Designing a nanobody against a non-heme iron oxygenase ferredoxin subunit

The target, the ferredoxin subunit of a non-heme iron oxygenase from Erythrobacteraceae: MVSNLVELGEASQIPKGEMKAFSIDGLGEIAVYHVDDEWFATDDVCSHAIASLTEGWLEGFTVICPAHSGEFDIRSGKALCFPATEPINTYQVWVEGGKLLVNTTPNKNDDTHASSPQCQ

The starting nanobody, numbered sequentially along the chain: QVQLQESGGGLVQAGGSLRLSCAGSGRTSSLNAYAWFRQAPGKEREFVSSIFFLLGSTVYRDSVKGRFTIARDNAANAVYLQMNSLKPEDTAVYYCAAKYRKEVAQYWGQGTQVTVSS

This is the structural model for those sequences.
């Protein structure tokens, strides 16, 4: 039996501009980001290896991997700067009654537009 | 909480070099990483380089690899950014940032201006 919804606790544990990893039974590590009063979630493990994205840096909608110079858009999961970097999964996350909720079914990868040329 | 102070910015001709410094004070013993970010006029602040103590890694934005070097001075609780072969597009306010182990908060300095003239 698979539960799609998981409660992650109080939303206040992640102030604006910050991110936090959560261990979810049967799934692994998910990163949750609080940016501009919006909430986002991705895999916490960088697509290249054994590195936690939440141990890196967050600036705007960009998360920076601590093991490589890889950068990902937290909204789409797309790798921004590096050729050969695979995208990461994203998940729906929201707040109800002050609690964070995540849908553990990954969002569909809908790549209908080219990446922004941000990391030139 | 750590407090960060950048220094070493200024005006330099293209092709020149600058060395930025970031001194950490206050609670520094459990810091896990320092980074440099930069913000050009009218642009969003962007990652430049970082050093992670636990991983032992150094990370660079692609556009600065081979030109910039980040280094830590453990005794001084400081981080440096050696910037060589500077280009006009490197013109920005450079910010130092720091993180503690197992904490989510990112701490920032006030910034130092770097201006590269052509």
């Amino acid at each position: 039996m698979v539960s799609n919804l998981v409660e992650l606790g109080e939303a206040s544990q992640i102030p604006k501009g910050e991110m936090k990893a959560f261990s979810i039974d049967g799934l692994g590590e998910i990163a949750v980001y609080h940016v501009d009063d919006e909430w986002f979630a991705t895999d916490d493990v960088c697509s290249h290896a054994i590195a936690s994205l939440t141990e890196g840096w967050l600036e705007g909608f960009t998360v920076i991997c601590p093991a490589h110079s890889g950068e990902f858009d937290i909204r789409s999961g797309k790798a921004l700067c590096f050729p050969a970097t695979e995208p990461i999964n994203t998940y729906q996350v929201w707040v109800e009654g002050g609690k964070l909720l995540v849908n553990t079914t990954p969002n569909k990868n809908d790549d209908t537009h080219a990446s922004s040329p941000q990391c030139q | 909480q750590v407090q960060l102070q950048e220094s070493g910015g200024g005006l330099v001709q293209a092709g020149g070099s600058l060395r930025l410094s970031c001194a950490g004070s206050g609670r520094t013993s459990s810091l896990n990483a320092y980074a440099w970010f930069r913000q050009a006029p009218g642009k969003e602040r962007e990652f430049v380089s970082s050093i992670f103590f636990l991983l032992g890694s150094t990370v660079y934005r692609d556009s600065v690899k081979g030109r910039f070097t980040i280094a830590r001075d453990n005794a001084a609780n400081a981080v440096y950014l050696q910037m060589n072969s500077l280009k006009p597009e490197d013109t920005a306010v450079y910010y130092c940032a720091a993180k503690y182990r197992k904490e989510v908060a990112q701490y920032w300095g006030q910034g130092t201006q770097v201006t590269v003239s052509s």

All structures and binding changes described here are computed predictions, not experimental observations.

Trial 1. Together, the CDR2 swaps S50K, F52R and S57T were predicted to diminish binding sharply against the reference (the best design so far, here the starting nanobody). S50 had hydrogen-bonded to target W57, F52 had lain against target G56, W57 and P66, and S57 had bonded to target P66's backbone. No reliable pose emerged, perhaps because long, charged side chains suit this largely nonpolar patch poorly.

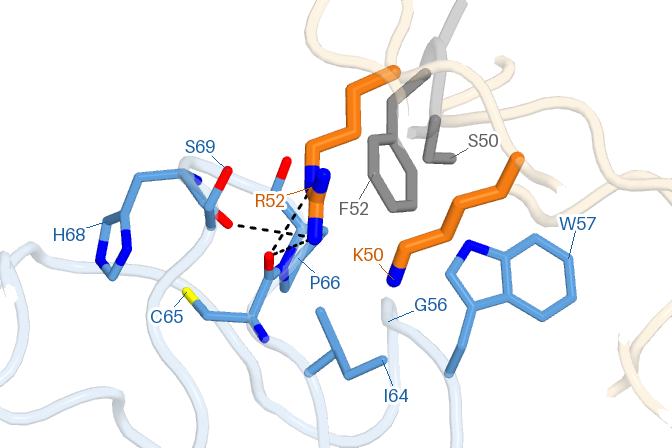
F52R and S50K near target G56, W57 and P66, with old side chains gray, new ones orange and target residues blue. In every panel, a dashed line is a polar contact in that particular model; some don't hold up in repeat predictions, and the text doesn't count them.

Trial 2. A97S, in CDR3, was expected to hurt binding. Serine kept alanine's contact with target W57 and added a hydrogen bond to it, while binder S57 lost its bond to target P66. The new bond may not have repaid the cost of burying a hydroxyl.

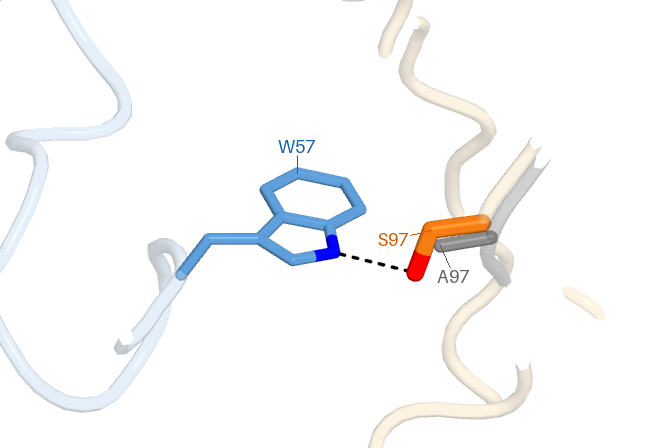
A97S beside target W57.

Trial 3. For A35W, in CDR1, the prediction was greatly diminished binding. Alanine had sat against target W57, and the variant could not be placed with confidence. There was probably no room for a second large ring system.

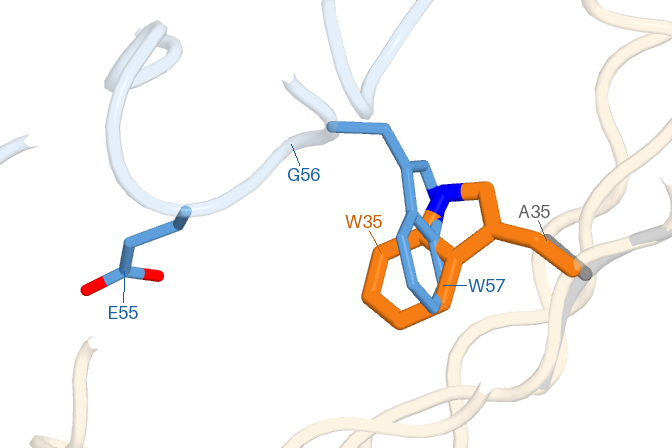
A35W laid onto the earlier pose, with target E55, G56 and W57.

Trial 4. F52I left predicted binding about unchanged. Phenylalanine had touched target G56, W57 and P66, whereas isoleucine reached only P66. Binder S50 and L55 also lost contacts, while framework F47 gained one with target S69. An aromatic ring seemed dispensable here.

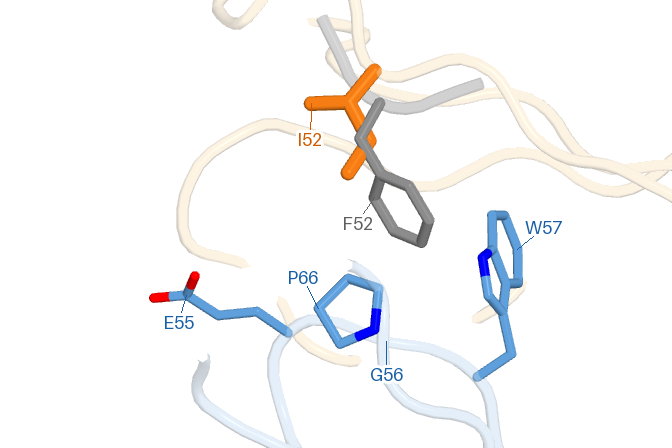
F52I with target G56, W57 and P66.

Trial 5. Q106N, in CDR3, was predicted to boost binding, and the variant became the reference. The shorter amide stayed against target W57 but gave up glutamine's hydrogen bond to the backbone of target L58. Target E59 changed partners, leaving binder F37 and R45 for a salt bridge with R61 and a bond to F47's backbone, and F47 now met target W57. The gain may have come from this resettling of the framework.

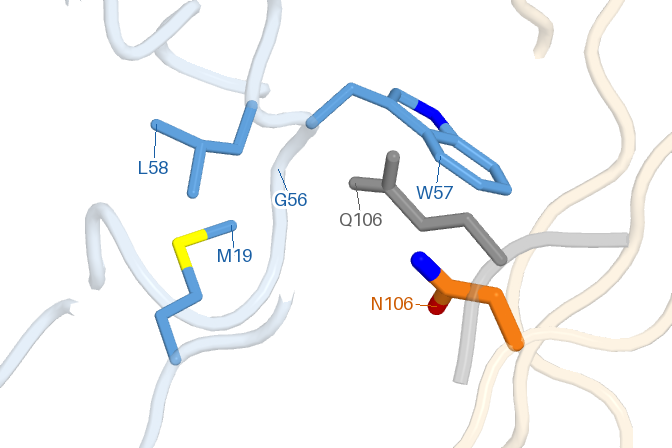
Q106N near target W57 and L58.

Trial 6. Combining N32T and Y34P in CDR1 with A105F in CDR3 was expected to hurt binding badly. N32 had hydrogen-bonded to target E55, while Y34 and A105 had only grazed target W57 and E18, respectively. No dependable pose was found. Proline may have distorted the backbone, though no swap was isolated.

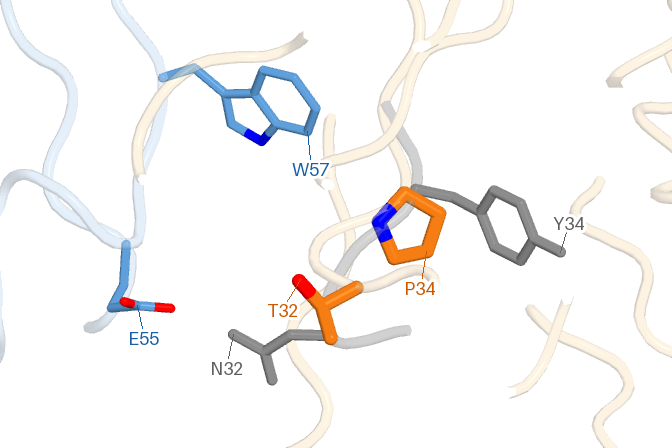
N32T and Y34P laid onto the earlier pose, with target E55 and W57.

Trial 7. L54R in CDR2, with R101L and A105R in CDR3, was expected to help binding, and all three were carried into the new reference. Position 54, previously without a steady partner, formed a salt bridge with target E55. L101 rested against that glutamate, which R101 had only brushed, and R105 lightly touched target P15 and E18. Binder N106 gained a backbone hydrogen bond to target E18, while K102 lost one to target E55. Better pairing with these acidic residues may explain the gain, but no single swap can be credited.

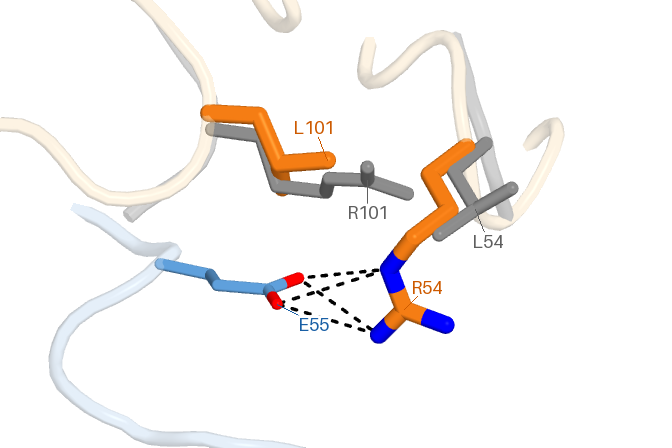
R101L and L54R around target E55.

Trial 8. A steep drop in binding was predicted for A35W, L55Y and V104Q together. A35 had contacted target W57, L55 target P66 and A67, and V104 target E18 and K20. The variant had no trustworthy pose, as with A35W alone, so little could be learned about the other swaps.

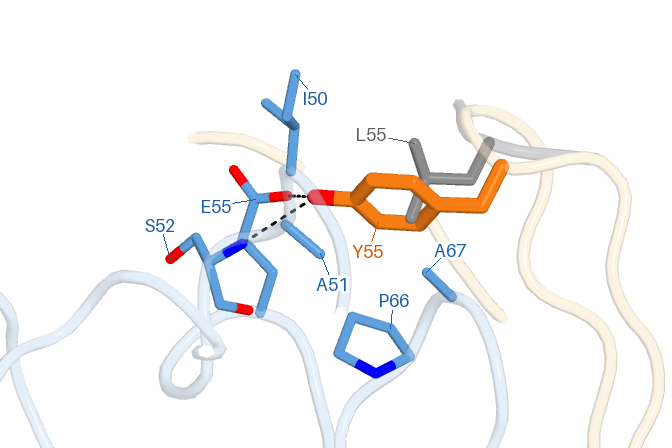
L55Y near target E55, P66 and A67.

Trial 9. A35P was predicted to diminish binding severely. Alanine's contact with target W57 gave way to an uncertain pose. Proline is small but lacks a backbone NH, so this position probably needs a regular backbone as well as little bulk.

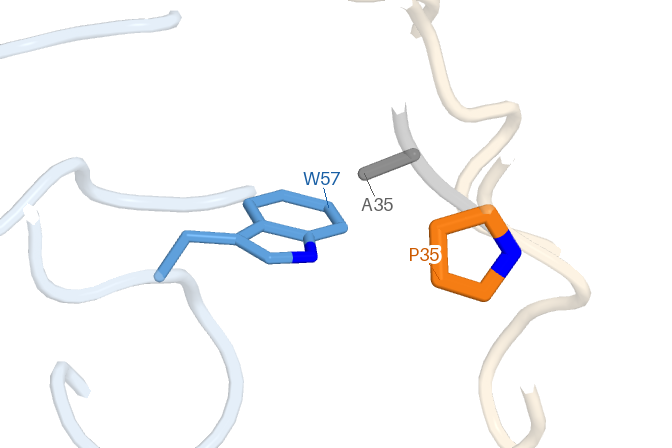
A35P beside target W57.

Trial 10. S50D, A97T and L101T were together expected to hurt binding greatly. S50 and A97 had both lain against target W57, and L101 against target E55. No convincing pose formed. A buried charge or a branched side chain beside the tryptophan could each be responsible.

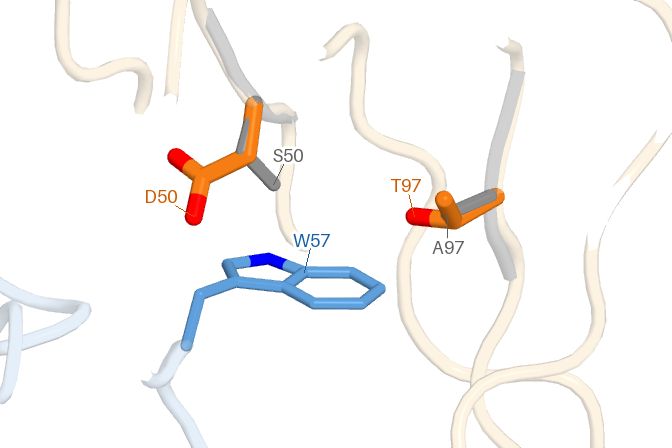
S50D and A97T laid onto the earlier pose, with target W57.

Trial 11. With Y34M, F53Y and L101I, predicted binding held steady. Position 34 still only skimmed target W57, and 53 still had no steady partner. Target E55 lost its contact with position 101 and its salt bridge with binder R54 but gained contact with K99, suggesting that neither lost interaction was essential.

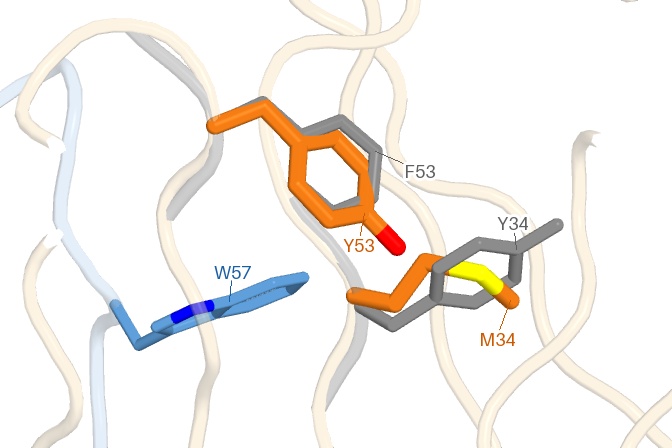
Y34M and F53Y with target W57.

Trial 12. R105W was predicted to diminish binding markedly. Arginine had made only glancing contact with target P15 and E18, yet the variant had no reliable pose. Those contacts do not explain the loss, though a rigid ring might have disturbed CDR3.

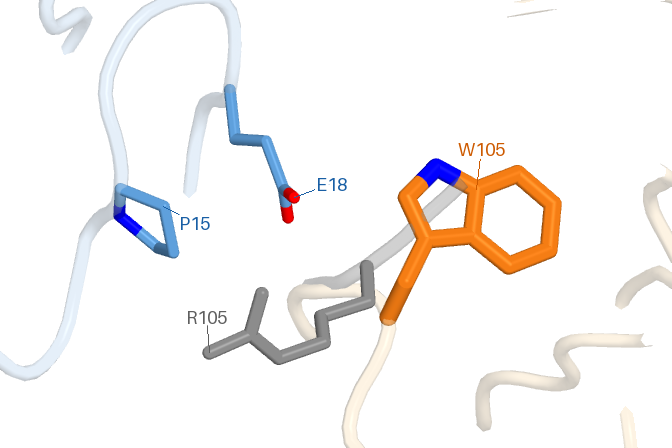
R105W near target P15 and E18.

Trial 13. Restoring glutamine with N106Q was expected to hurt binding substantially. Asparagine had hydrogen-bonded to target E18 through both backbone and side chain, whereas glutamine bonded to the backbone of target L58. Binder F47 lost its contacts with target W57 and E59, and F37 and R45 returned to E59. One extra methylene apparently favored the earlier framework arrangement.

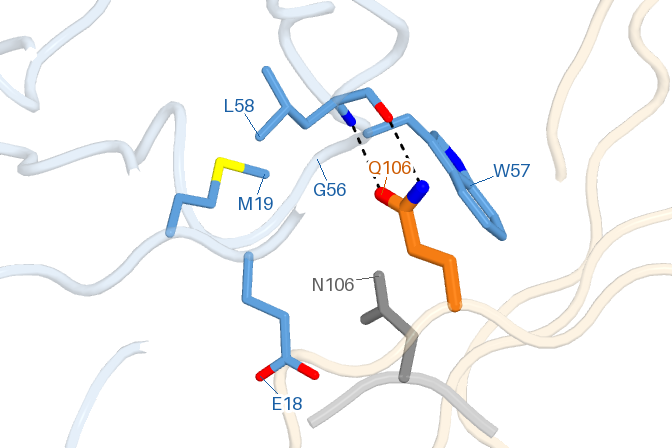
N106Q with target E18, W57 and L58.

Trial 14. The CDR2 swaps S50R, F52Y and L55M were predicted to diminish binding drastically. The original residues had covered target G56, W57, P66 and A67, and the variant could not be positioned reliably. As in trials 1 and 10, a charge had replaced S50, a plausible cause never tested alone.

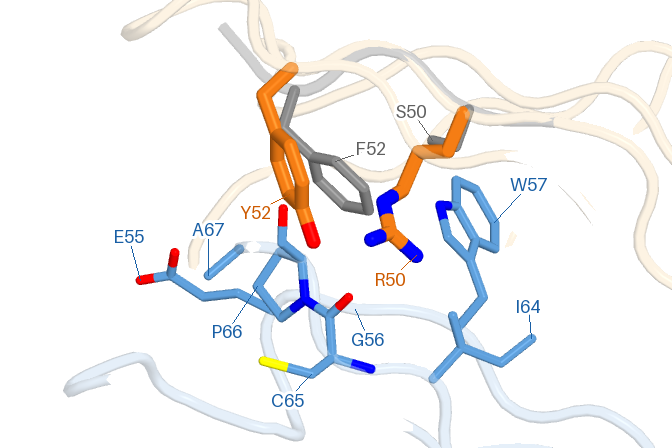
F52Y and S50R laid onto the earlier pose, with target G56, W57 and P66.

Trial 15. Y34F, S57P and L101H together were expected to hurt binding considerably. F34, like tyrosine, merely brushed target W57. Proline could not reproduce serine's hydrogen bond to target P66, and binder L55 came away from target P66 and A67. Positions 54 and 101 both lost hold of target E55. Loosening of CDR2 probably contributed.

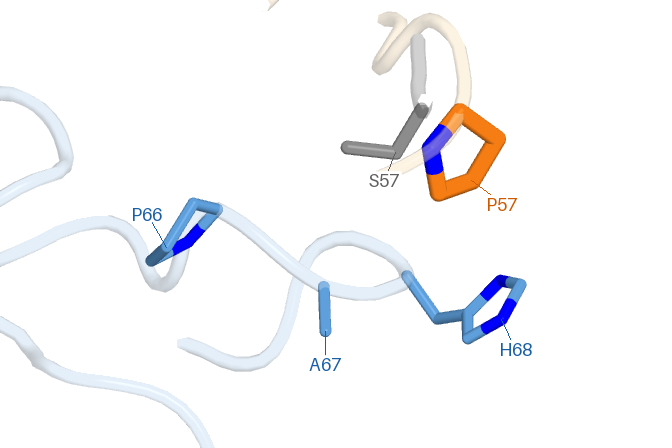
S57P near target P66, A67 and H68.

Trial 16. Much diminished binding was predicted for Y34F, L101R and N106Q. Position 34 kept its faint contact with target W57, while R101 and R54 did not hold target E55. Q106 again traded target E18 for L58, and binder F47 again left target W57 and E59. Given trial 13, N106Q could account for the loss alone.

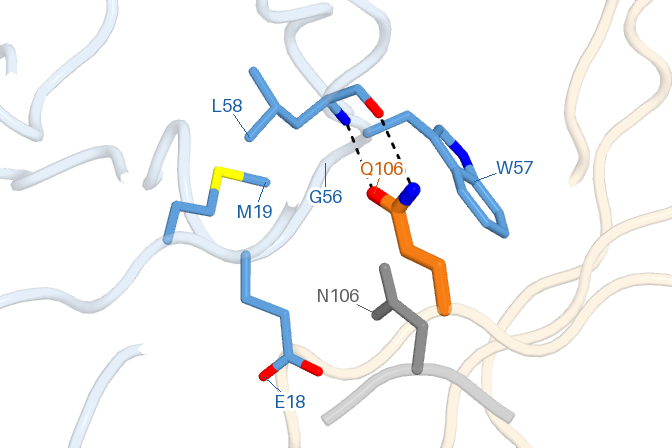
N106Q among target E18, W57 and L58.

Trial 17. Y34K was expected neither to help nor to hurt. Lysine, like tyrosine, only grazed target W57, which probably explains the tolerance. Among other small shifts, binder K99 replaced L101 against target E55.

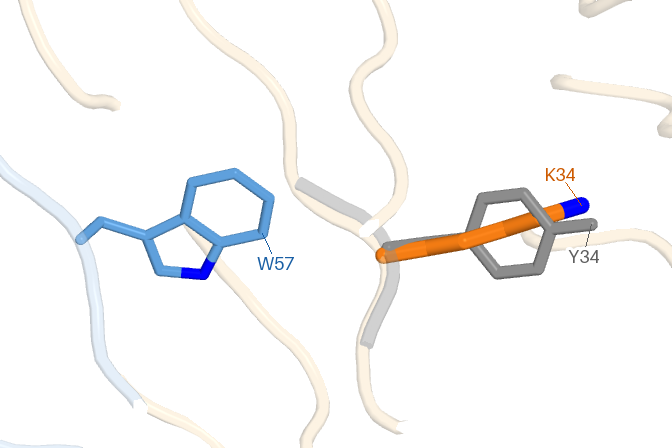
Y34K near target W57.

Trial 18. S57T made no appreciable difference to predicted binding. Threonine preserved serine's hydrogen bond to the backbone of target P66 and added contact with target A67. This suggested that the hydroxyl was the useful feature, and that trial 1's loss came from its other swaps.

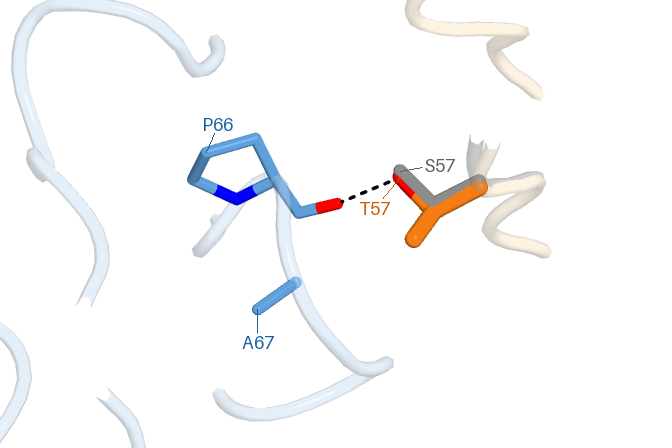
S57T with target P66 and A67.

The best design was the reference from trial 7, carrying L54R, R101L, A105R and Q106N. It had a confidently modelled interface and was predicted to bind far better than the start.

Its sequence: QVQLQESGGGLVQAGGSLRLSCAGSGRTSSLNAYAWFRQAPGKEREFVSSIFFRLGSTVYRDSVKGRFTIARDNAANAVYLQMNSLKPEDTAVYYCAAKYLKEVRNYWGQGTQVTVSS

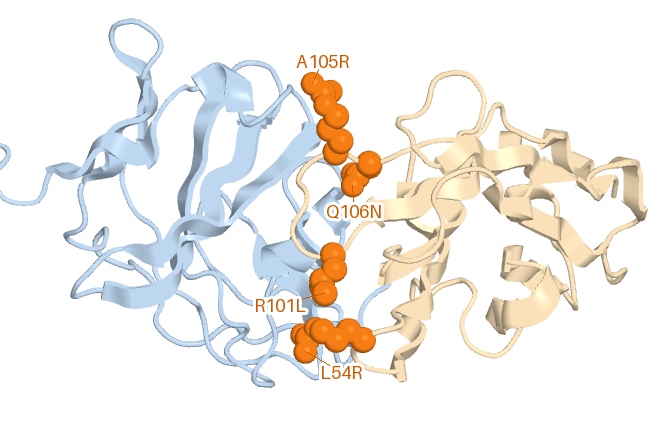
The final complex, with the target pale blue, the binder pale orange and side chains that differ from the start as orange spheres.

The predictions favor a binder that closely surrounds target W57. That means small side chains at binder A35, S50 and A97, alongside F37, F47 and K99. Around target P66 they favor hydrophobic residues (F or I at binder 52, L at 55) and a hydroxyl (S or T) at 57.

At binder 106 they clearly prefer asparagine to glutamine: it bonded to target E18 and went with F47 and R61 engaging target E59. R54, L101 and R105 were favored as a group, although the contacts of the first two with target E55 could be lost without predicted cost. Binder position 34 accepted varied side chains.

The predictions argue against tryptophan or proline at binder 35, serine at 97 and tryptophan at 105. Charge at 50 and proline at 34 or 57 also look unfavorable, but were tried only alongside other swaps.